The target was a methylated-DNA-[protein]-cysteine S-methyltransferase DNA binding domain-containing protein from Pseudomonadota.

Target sequence: MTTEEWHIRAERMITDCIGQGRCITYADLAEAACIPAPHRIHQLTIWLEDLMERDHGLGQPLRAAVVVSRTSGIPARGFFEKLDALGPEDDADPATRHQRLLAQLIPG

Starting antibody Fv, numbered sequentially along each chain: VH: EVQLVQSGAEVKKPGSSVKVSCKASGGSFSRSFFSWVRQAPGQGLEWMGAITLLFGRTNYAQKFQGRVTITADESTSTAYMELSSLRSEDTAVYYCARSGRTPTRLDYWGQGTLVTVSS VL: NFMLTQPHSVSESPGKTVTISCTRSSGNIGWKFVQWYQQRPGSAPTTVIYEDSNRPSGVPDRFSGSIDSSSNSASLTISGLKTEDEADYYCQSYSSSRGTVVFGGGTKLTVL

Structure prediction before any mutation:
Amino acid sequence: MTTEEWHIRAERMITDCIGQGRCITYADLAEAACIPAPHRIHQLTIWLEDLMERDHGLGQPLRAAVVVSRTSGIPARGFFEKLDALGPEDDADPATRHQRLLAQLIPG
Amino acid sequence: EVQLVQSGAEVKKPGSSVKVSCKASGGSFSRSFFSWVRQAPGQGLEWMGAITLLFGRTNYAQKFQGRVTITADESTSTAYMELSSLRSEDTAVYYCARSGRTPTRLDYWGQGTLVTVSS
Amino acid sequence: NFMLTQPHSVSESPGKTVTISCTRSSGNIGWKFVQWYQQRPGSAPTTVIYEDSNRPSGVPDRFSGSIDSSSNSASLTISGLKTEDEADYYCQSYSSSRGTVVFGGGTKLTVL
């Protein structure tokens, strides 16, 4: 099973989560995509950052926003670091920034 | 493995401009963030601005808006900072700093370039 | 926007512990990662703490970083002080709205 195959599965799972109006944890997404060991979460994080660049470059909502930490219910701090890399935004707290991004993705 | 080598010291007259270069090696130049930070003698660190190479976007500290221009040349892996309308208070060491993933921290620093502004 | 305030100087004897504070004037210190840089005279700064509490390779474990949400501050703690730790120390955070790096004013550490 190639690395590109898990990218396809991860993208489909994210699309399904968006369509259902729900988030998924990093661990559950890594498992559902069957990311090969070792360092599954690290591999997922790199790919999610690439996804953010792709979506941003196309002027689309950031699909990676549906992937959240189990303990906090919002994306990991690395997501917000990448968000800042995409350009200046408001200085709201992370939960507020996340809620705004989800509103762009998940239709009522 | 990442290295940043800056151009040499310069002496400038008030009202002129200076352009400092920062040659990068190692890592992916096109995906890097380059900041410029200055330090006047006996003073603290002062962030001047940065370029986000992935998108070609620059951000400047308000204090330097209109006087500073930050650019990069991918073909030579070199970032540049130009400061115009120089005054004596612009006498400082100018550092370039690089990050490969985020503009929010400064992972690697150049050796610094002393710019002296005097009549 | 916000400022980061550090004490101008601190001093302590070899072998002792020193803590350098970094207080954020507005917003929440915990919203953004805090870095700490060490600068010896005549040298460029080097990172001693990144992302609040992590040490780069080669930085001794007697350097530690922490965040205190109640005082809206970050701290750099250096235990087992050595004379080689005598340097200037800067905290640093980031403004998302302006896209800018923000430095503290710097702290001169003297090891007596």

All structures here were computed models of the complex, and all binding outcomes were predictions drawn from them rather than measurements.

The first mutant was VH F33L in CDR-H1, where the phenylalanine had rested against target A85. Adding this substitution was predicted to weaken binding, so the starting design remained the parent sequence. The mutant had no reliable modeled pose, which left its contacts unknown. Leucine kept the hydrophobic character, so the reach or flat shape of the ring may have been what mattered.

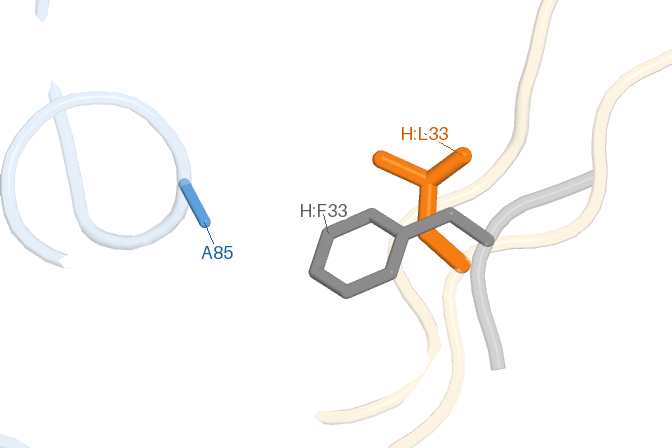
VH F33L beside target A85, with the old side chain in gray, the new one in orange and the target in blue. In every panel, a dashed line is a polar contact in that particular model; the text follows the consensus of the predictions, so the two can differ.

VL S96K changed a CDR-L3 serine that had hydrogen-bonded to target D84 and, through its backbone, to target E89 and D91. This mutant's predicted binding was weaker than that of the parent sequence. Its placement on the target was uncertain. Although lysine complemented the nearby acids in charge, it was probably too long to sit where the serine had.

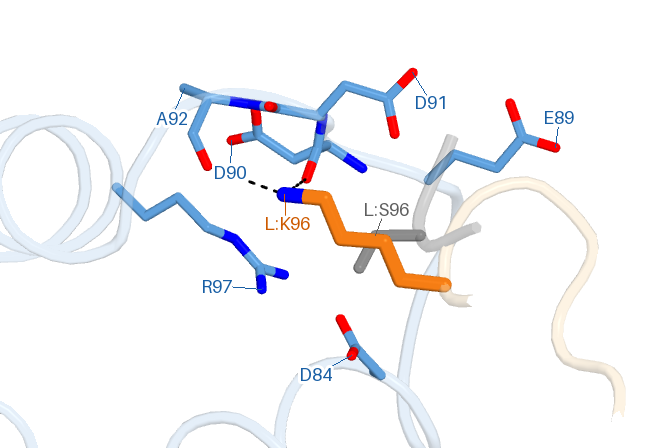
VL S96K with target D84, E89, D90 and D91.

VL S96F put an aromatic ring in place of the same serine, removing the hydroxyl next to target D84. With it swapped in, the Fv ended up a weaker predicted binder. No dependable complex emerged, but a bulky nonpolar group plausibly fitted poorly against this acidic stretch of the target.

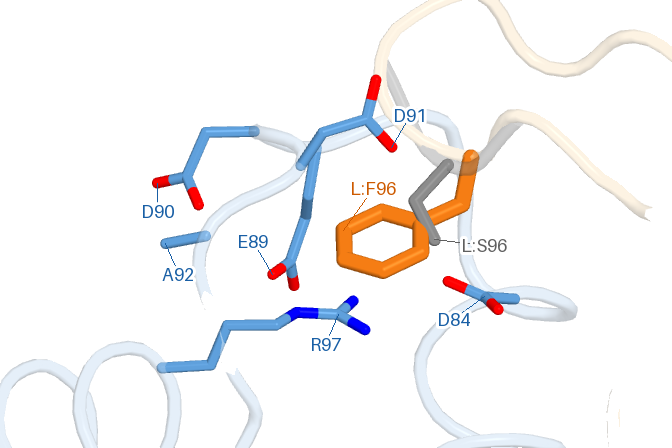
VL S96F laid onto the parent's pose, with target D84, E89, D90 and D91.

VL F33H altered CDR-L1, where the phenylalanine had lain against target R77 and E81. What happened to predicted binding was that it went down. The histidine's contacts could not be established. Its smaller, more polar ring may have covered the aliphatic stems of those two charged residues less well.

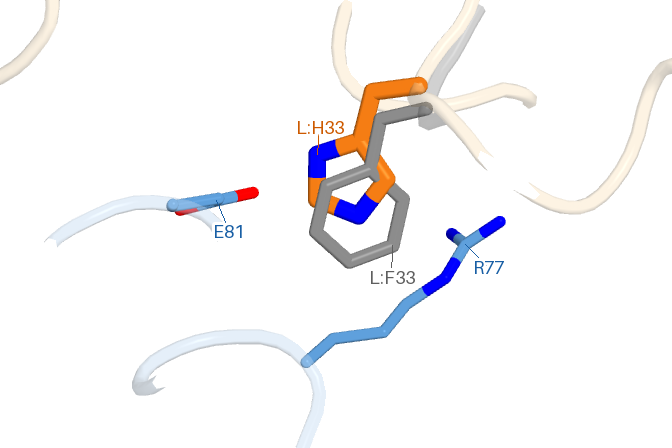
VL F33H with target R77 and E81.

VL F33R replaced that same ring, beside target R77 and E81, with a flexible, positively charged side chain. Relative to the parent sequence, it made the modeled interaction weaker. The binding geometry stayed unresolved. Any attraction to target E81 may have been outweighed by repulsion from target R77 and the loss of ring packing.

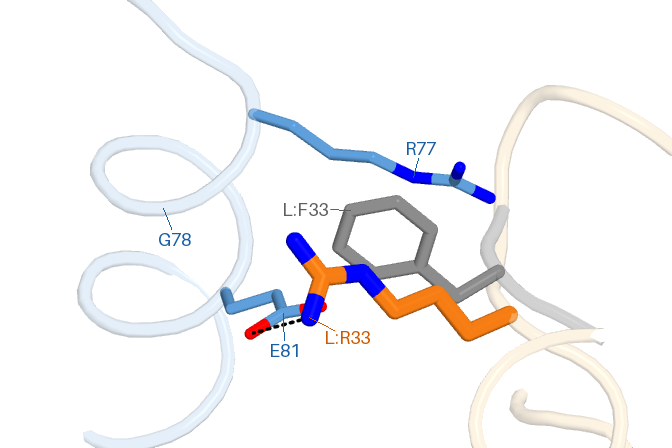
VL F33R with target R77, G78 and E81.

VH L54N changed a CDR-H2 leucine that had leaned on target E53. Predicted binding with this substitution worsened. There was no trustworthy pose to inspect, but the leucine likely supplied nonpolar contact with the glutamate's methylene groups, which a polar amide of similar size could not match.

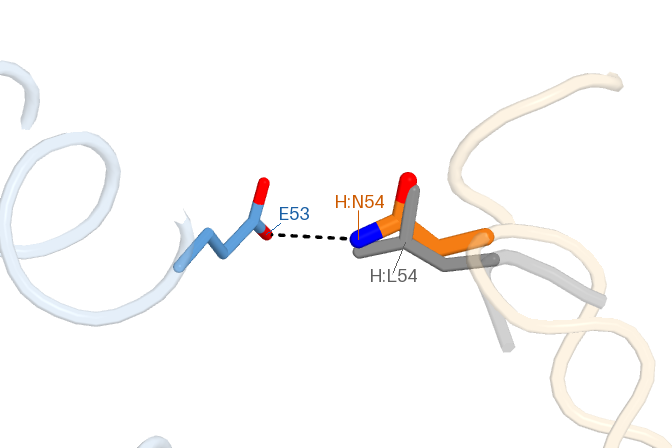
VH L54N with target E53.

VH P103N removed a CDR-H3 proline that had sat against target D84 and A85. Adding it to the binder was expected to loosen binding. The model did not settle on a clear arrangement. Because proline restricts the backbone, asparagine may have cost the loop its shape as well as a compact contact with the target helix.

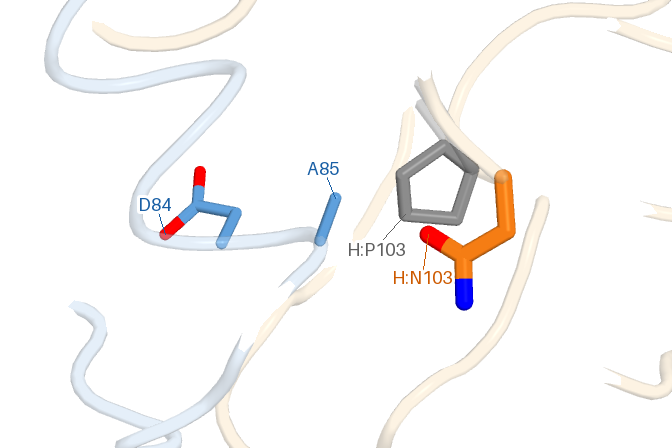
VH P103N with target D84 and A85.

VH T104K changed the neighboring threonine, which had both hydrogen-bonded to and packed against target E81. For this mutant, computed binding was weaker than the parent's. Without a reliable pose, there was no evidence of a salt bridge to that glutamate. A flexible, charged side chain may have been a poor match for a site that favored packing.

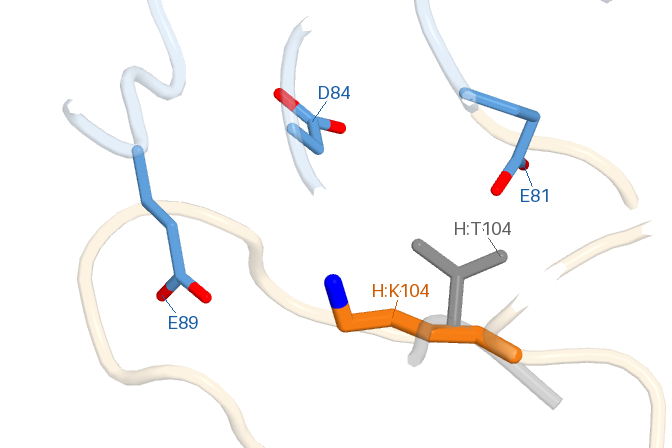
VH T104K with target E81, D84 and E89.

VH T104F exchanged the same threonine, and its hydrogen bond to target E81, for an aromatic ring. With this swap, the Fv ended up a far stronger predicted binder, and the mutant became the parent sequence. VH F104 lay across target E81, D84 and A85, about one turn of helix. That broader coverage probably more than repaid the lost hydrogen bond, in a way that lysine's narrow chain could not.

Other contacts shifted too. VH F55 gained packing against target E53, VH T102 did so against target E81, and the VH R101 backbone hydrogen-bonded to target K82. VH R31 no longer sat near the like charge of target K82, while VH F33 lost its packing with target A85 and VH P103 with target D84. Some of the benefit may have come from this rearrangement.

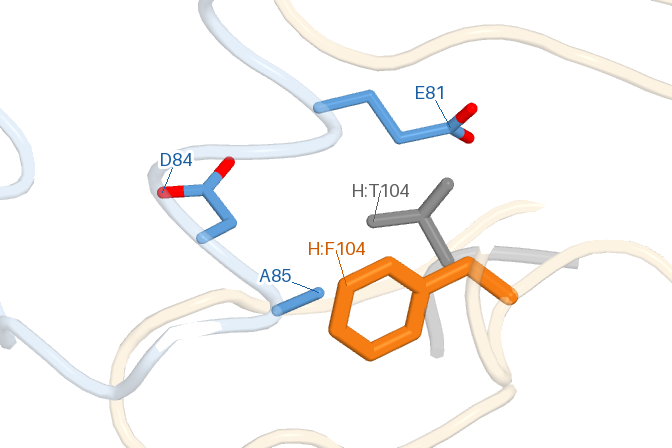
VH T104F with target E81, D84 and A85.

VL S96T added a methyl group to the CDR-L3 serine, which in the new parent nestled against target D84 and hydrogen-bonded to target D91. Predicted binding went down sharply. The mutant could not be positioned with confidence. Since threonine retained a hydroxyl, the result suggested either very little spare room or a loop conformation intolerant of branching.

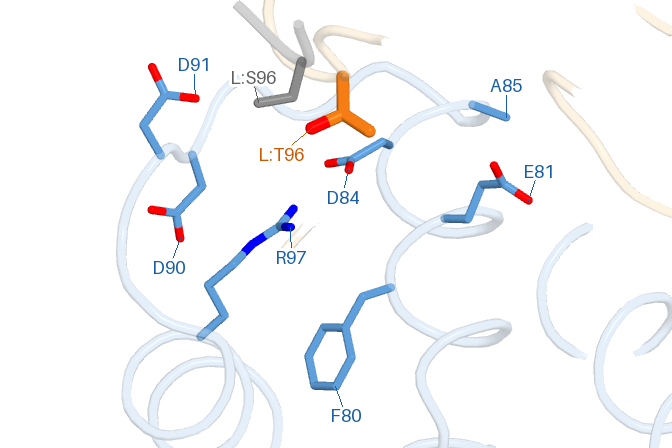
VL S96T laid onto the parent's pose, with nearby target residues including D84 and D91.

VL D52N neutralized a CDR-L2 aspartate that had formed a salt bridge with target R77. Relative to the parent sequence, it made the computed interaction far weaker. The new contacts were uncertain, but asparagine nearly matched aspartate in size and shape, which pointed to the missing charge as the likely cause.

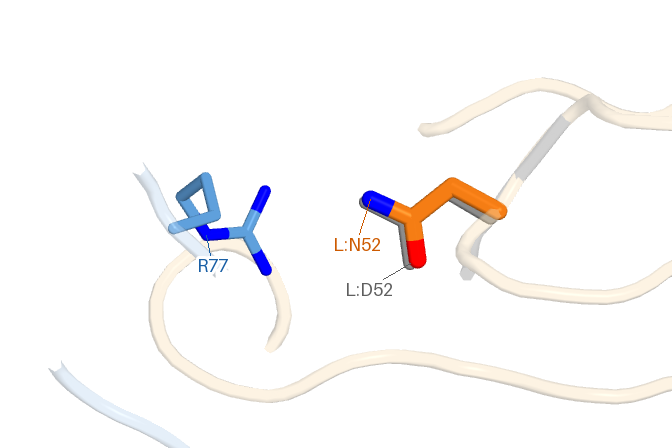
VL D52N laid onto the parent's pose, with target R77.

VL F33W enlarged the CDR-L1 ring that still rested on target R77 and E81. Modeled binding with tryptophan worsened greatly, and no convincing pose was found. The indole may simply have been too large. Together with histidine and arginine, it suggested a site suited to both the size and the nonpolar face of phenylalanine.

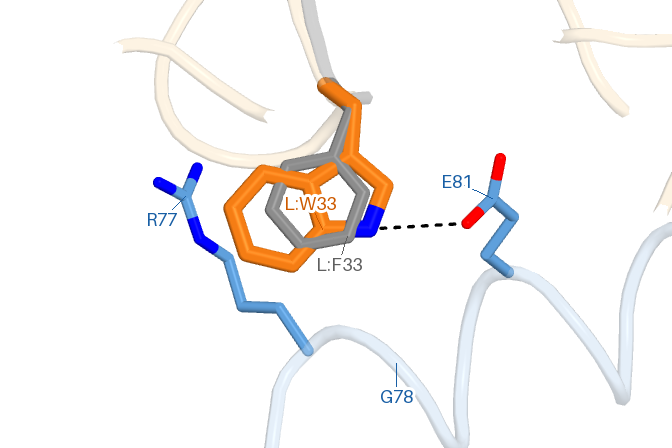
VL F33W with target R77, G78 and E81.

VL S96R put arginine where the serine had contacted target D84 and D91. Adding it was predicted to make binding much weaker. The modeling gave no firm picture of where the arginine went. As with lysine, a complementary charge apparently could not compensate for extra bulk, the one feature shared by every replacement tried here.

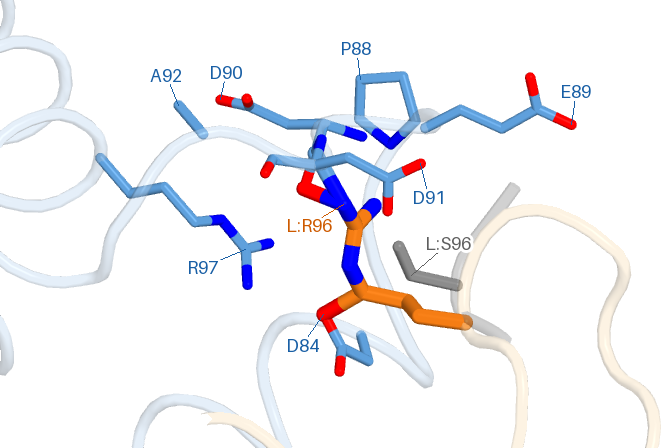
VL S96R with target D84, E89, D90, D91 and R97.

VL D52Q replaced the aspartate paired with target R77 by a longer, neutral amide. This mutant's predicted binding was far below that of the parent sequence. Its bound arrangement remained in doubt. Neither amide had stood in for the carboxylate, strengthening the inference that this position needed a negative charge.

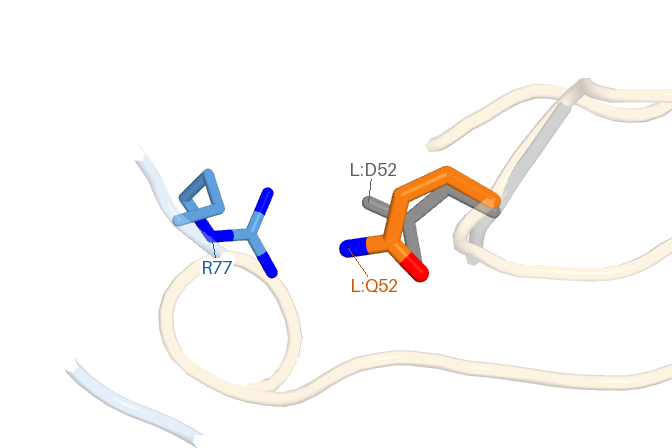
VL D52Q laid onto the parent's pose, with target R77.

VH F33Y added a hydroxyl to the CDR-H1 phenylalanine, which in this parent only grazed target K82. With tyrosine swapped in, the Fv came out a stronger predicted binder, and the substitution joined VH T104F in the parent sequence. VH Y33 hydrogen-bonded to target K82. It likely helped by turning a marginal contact into a specific polar one while keeping the ring that leucine had lacked.

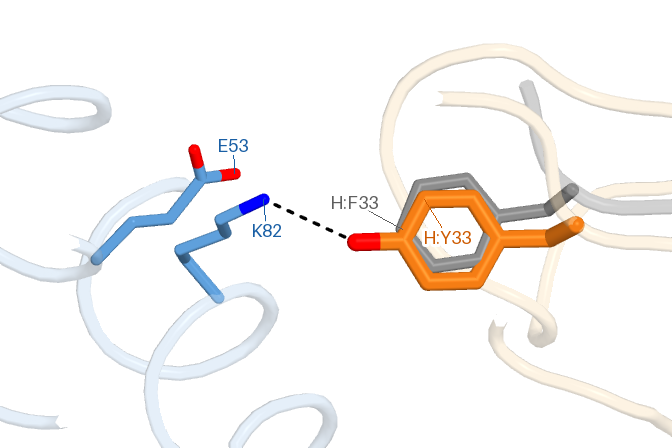
VH F33Y with target E53 and K82.

VH R105K changed a CDR-H3 arginine that had made no consistent contact with the target. Predicted binding went up, and this substitution was also kept. VH K105 formed a salt bridge with target E81. Meanwhile, VH R101 gave up its own salt bridge to target E81, gained one with target D50 and packed against target I46, although it also came near the like charge of target K82. The shorter lysine may have met the glutamate at a better angle, freeing VH R101 to engage another helix.

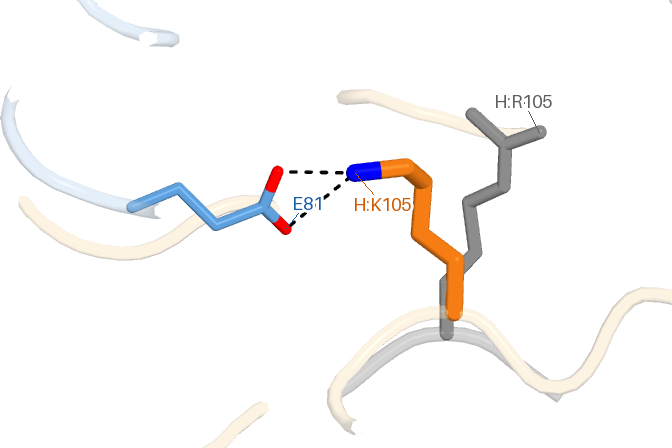
VH R105K with target E81.

The best design overall was VH F33Y+T104F+R105K with VL unchanged. It had a confidently modeled interface and was predicted to bind far more strongly than the starting Fv.

Final sequence: VH: EVQLVQSGAEVKKPGSSVKVSCKASGGSFSRSYFSWVRQAPGQGLEWMGAITLLFGRTNYAQKFQGRVTITADESTSTAYMELSSLRSEDTAVYYCARSGRTPFKLDYWGQGTLVTVSS VL: NFMLTQPHSVSESPGKTVTISCTRSSGNIGWKFVQWYQQRPGSAPTTVIYEDSNRPSGVPDRFSGSIDSSSNSASLTISGLKTEDEADYYCQSYSSSRGTVVFGGGTKLTVL

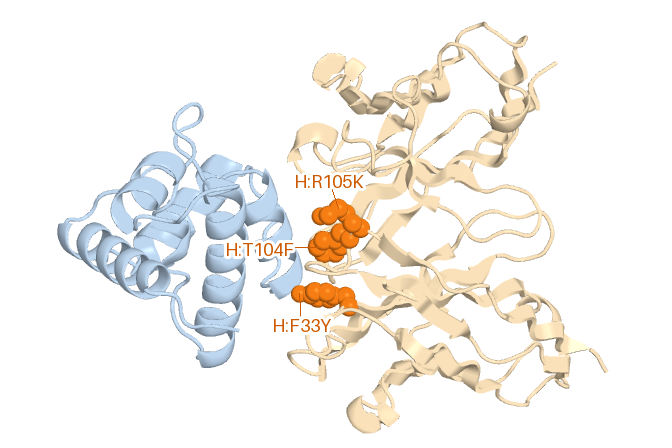
The whole final complex, with the target in pale blue, the binder in pale orange and the VH F33Y+T104F+R105K side chains as orange spheres.

Against this target, the predictions favored packing on the helix from R77 to A85, supported by well-placed polar partners. In VH, that meant phenylalanine at 104 across target E81, D84 and A85, proline at 103 against target A85, tyrosine at 33 for target K82 and lysine at 105 for target E81. On the other contacted helix, nonpolar VH L54 suited target E53, while VH R31 and R101 made salt bridges that no substitution tested. In VL, the predictions favored phenylalanine at 33, a negative charge at 52 opposite target R77, and a small serine at 96 beside target D84 and D91.

They disfavored enlarging VL S96, neutralizing VL D52, changing the size or polarity of VL F33, removing the ring at VH 33, and putting asparagine at VH 54 or 103. Acidic as the site was, adding positive charge at VL 33, VL 96 or VH 104 lowered predicted binding, so a side chain apparently had to fit before its charge could help.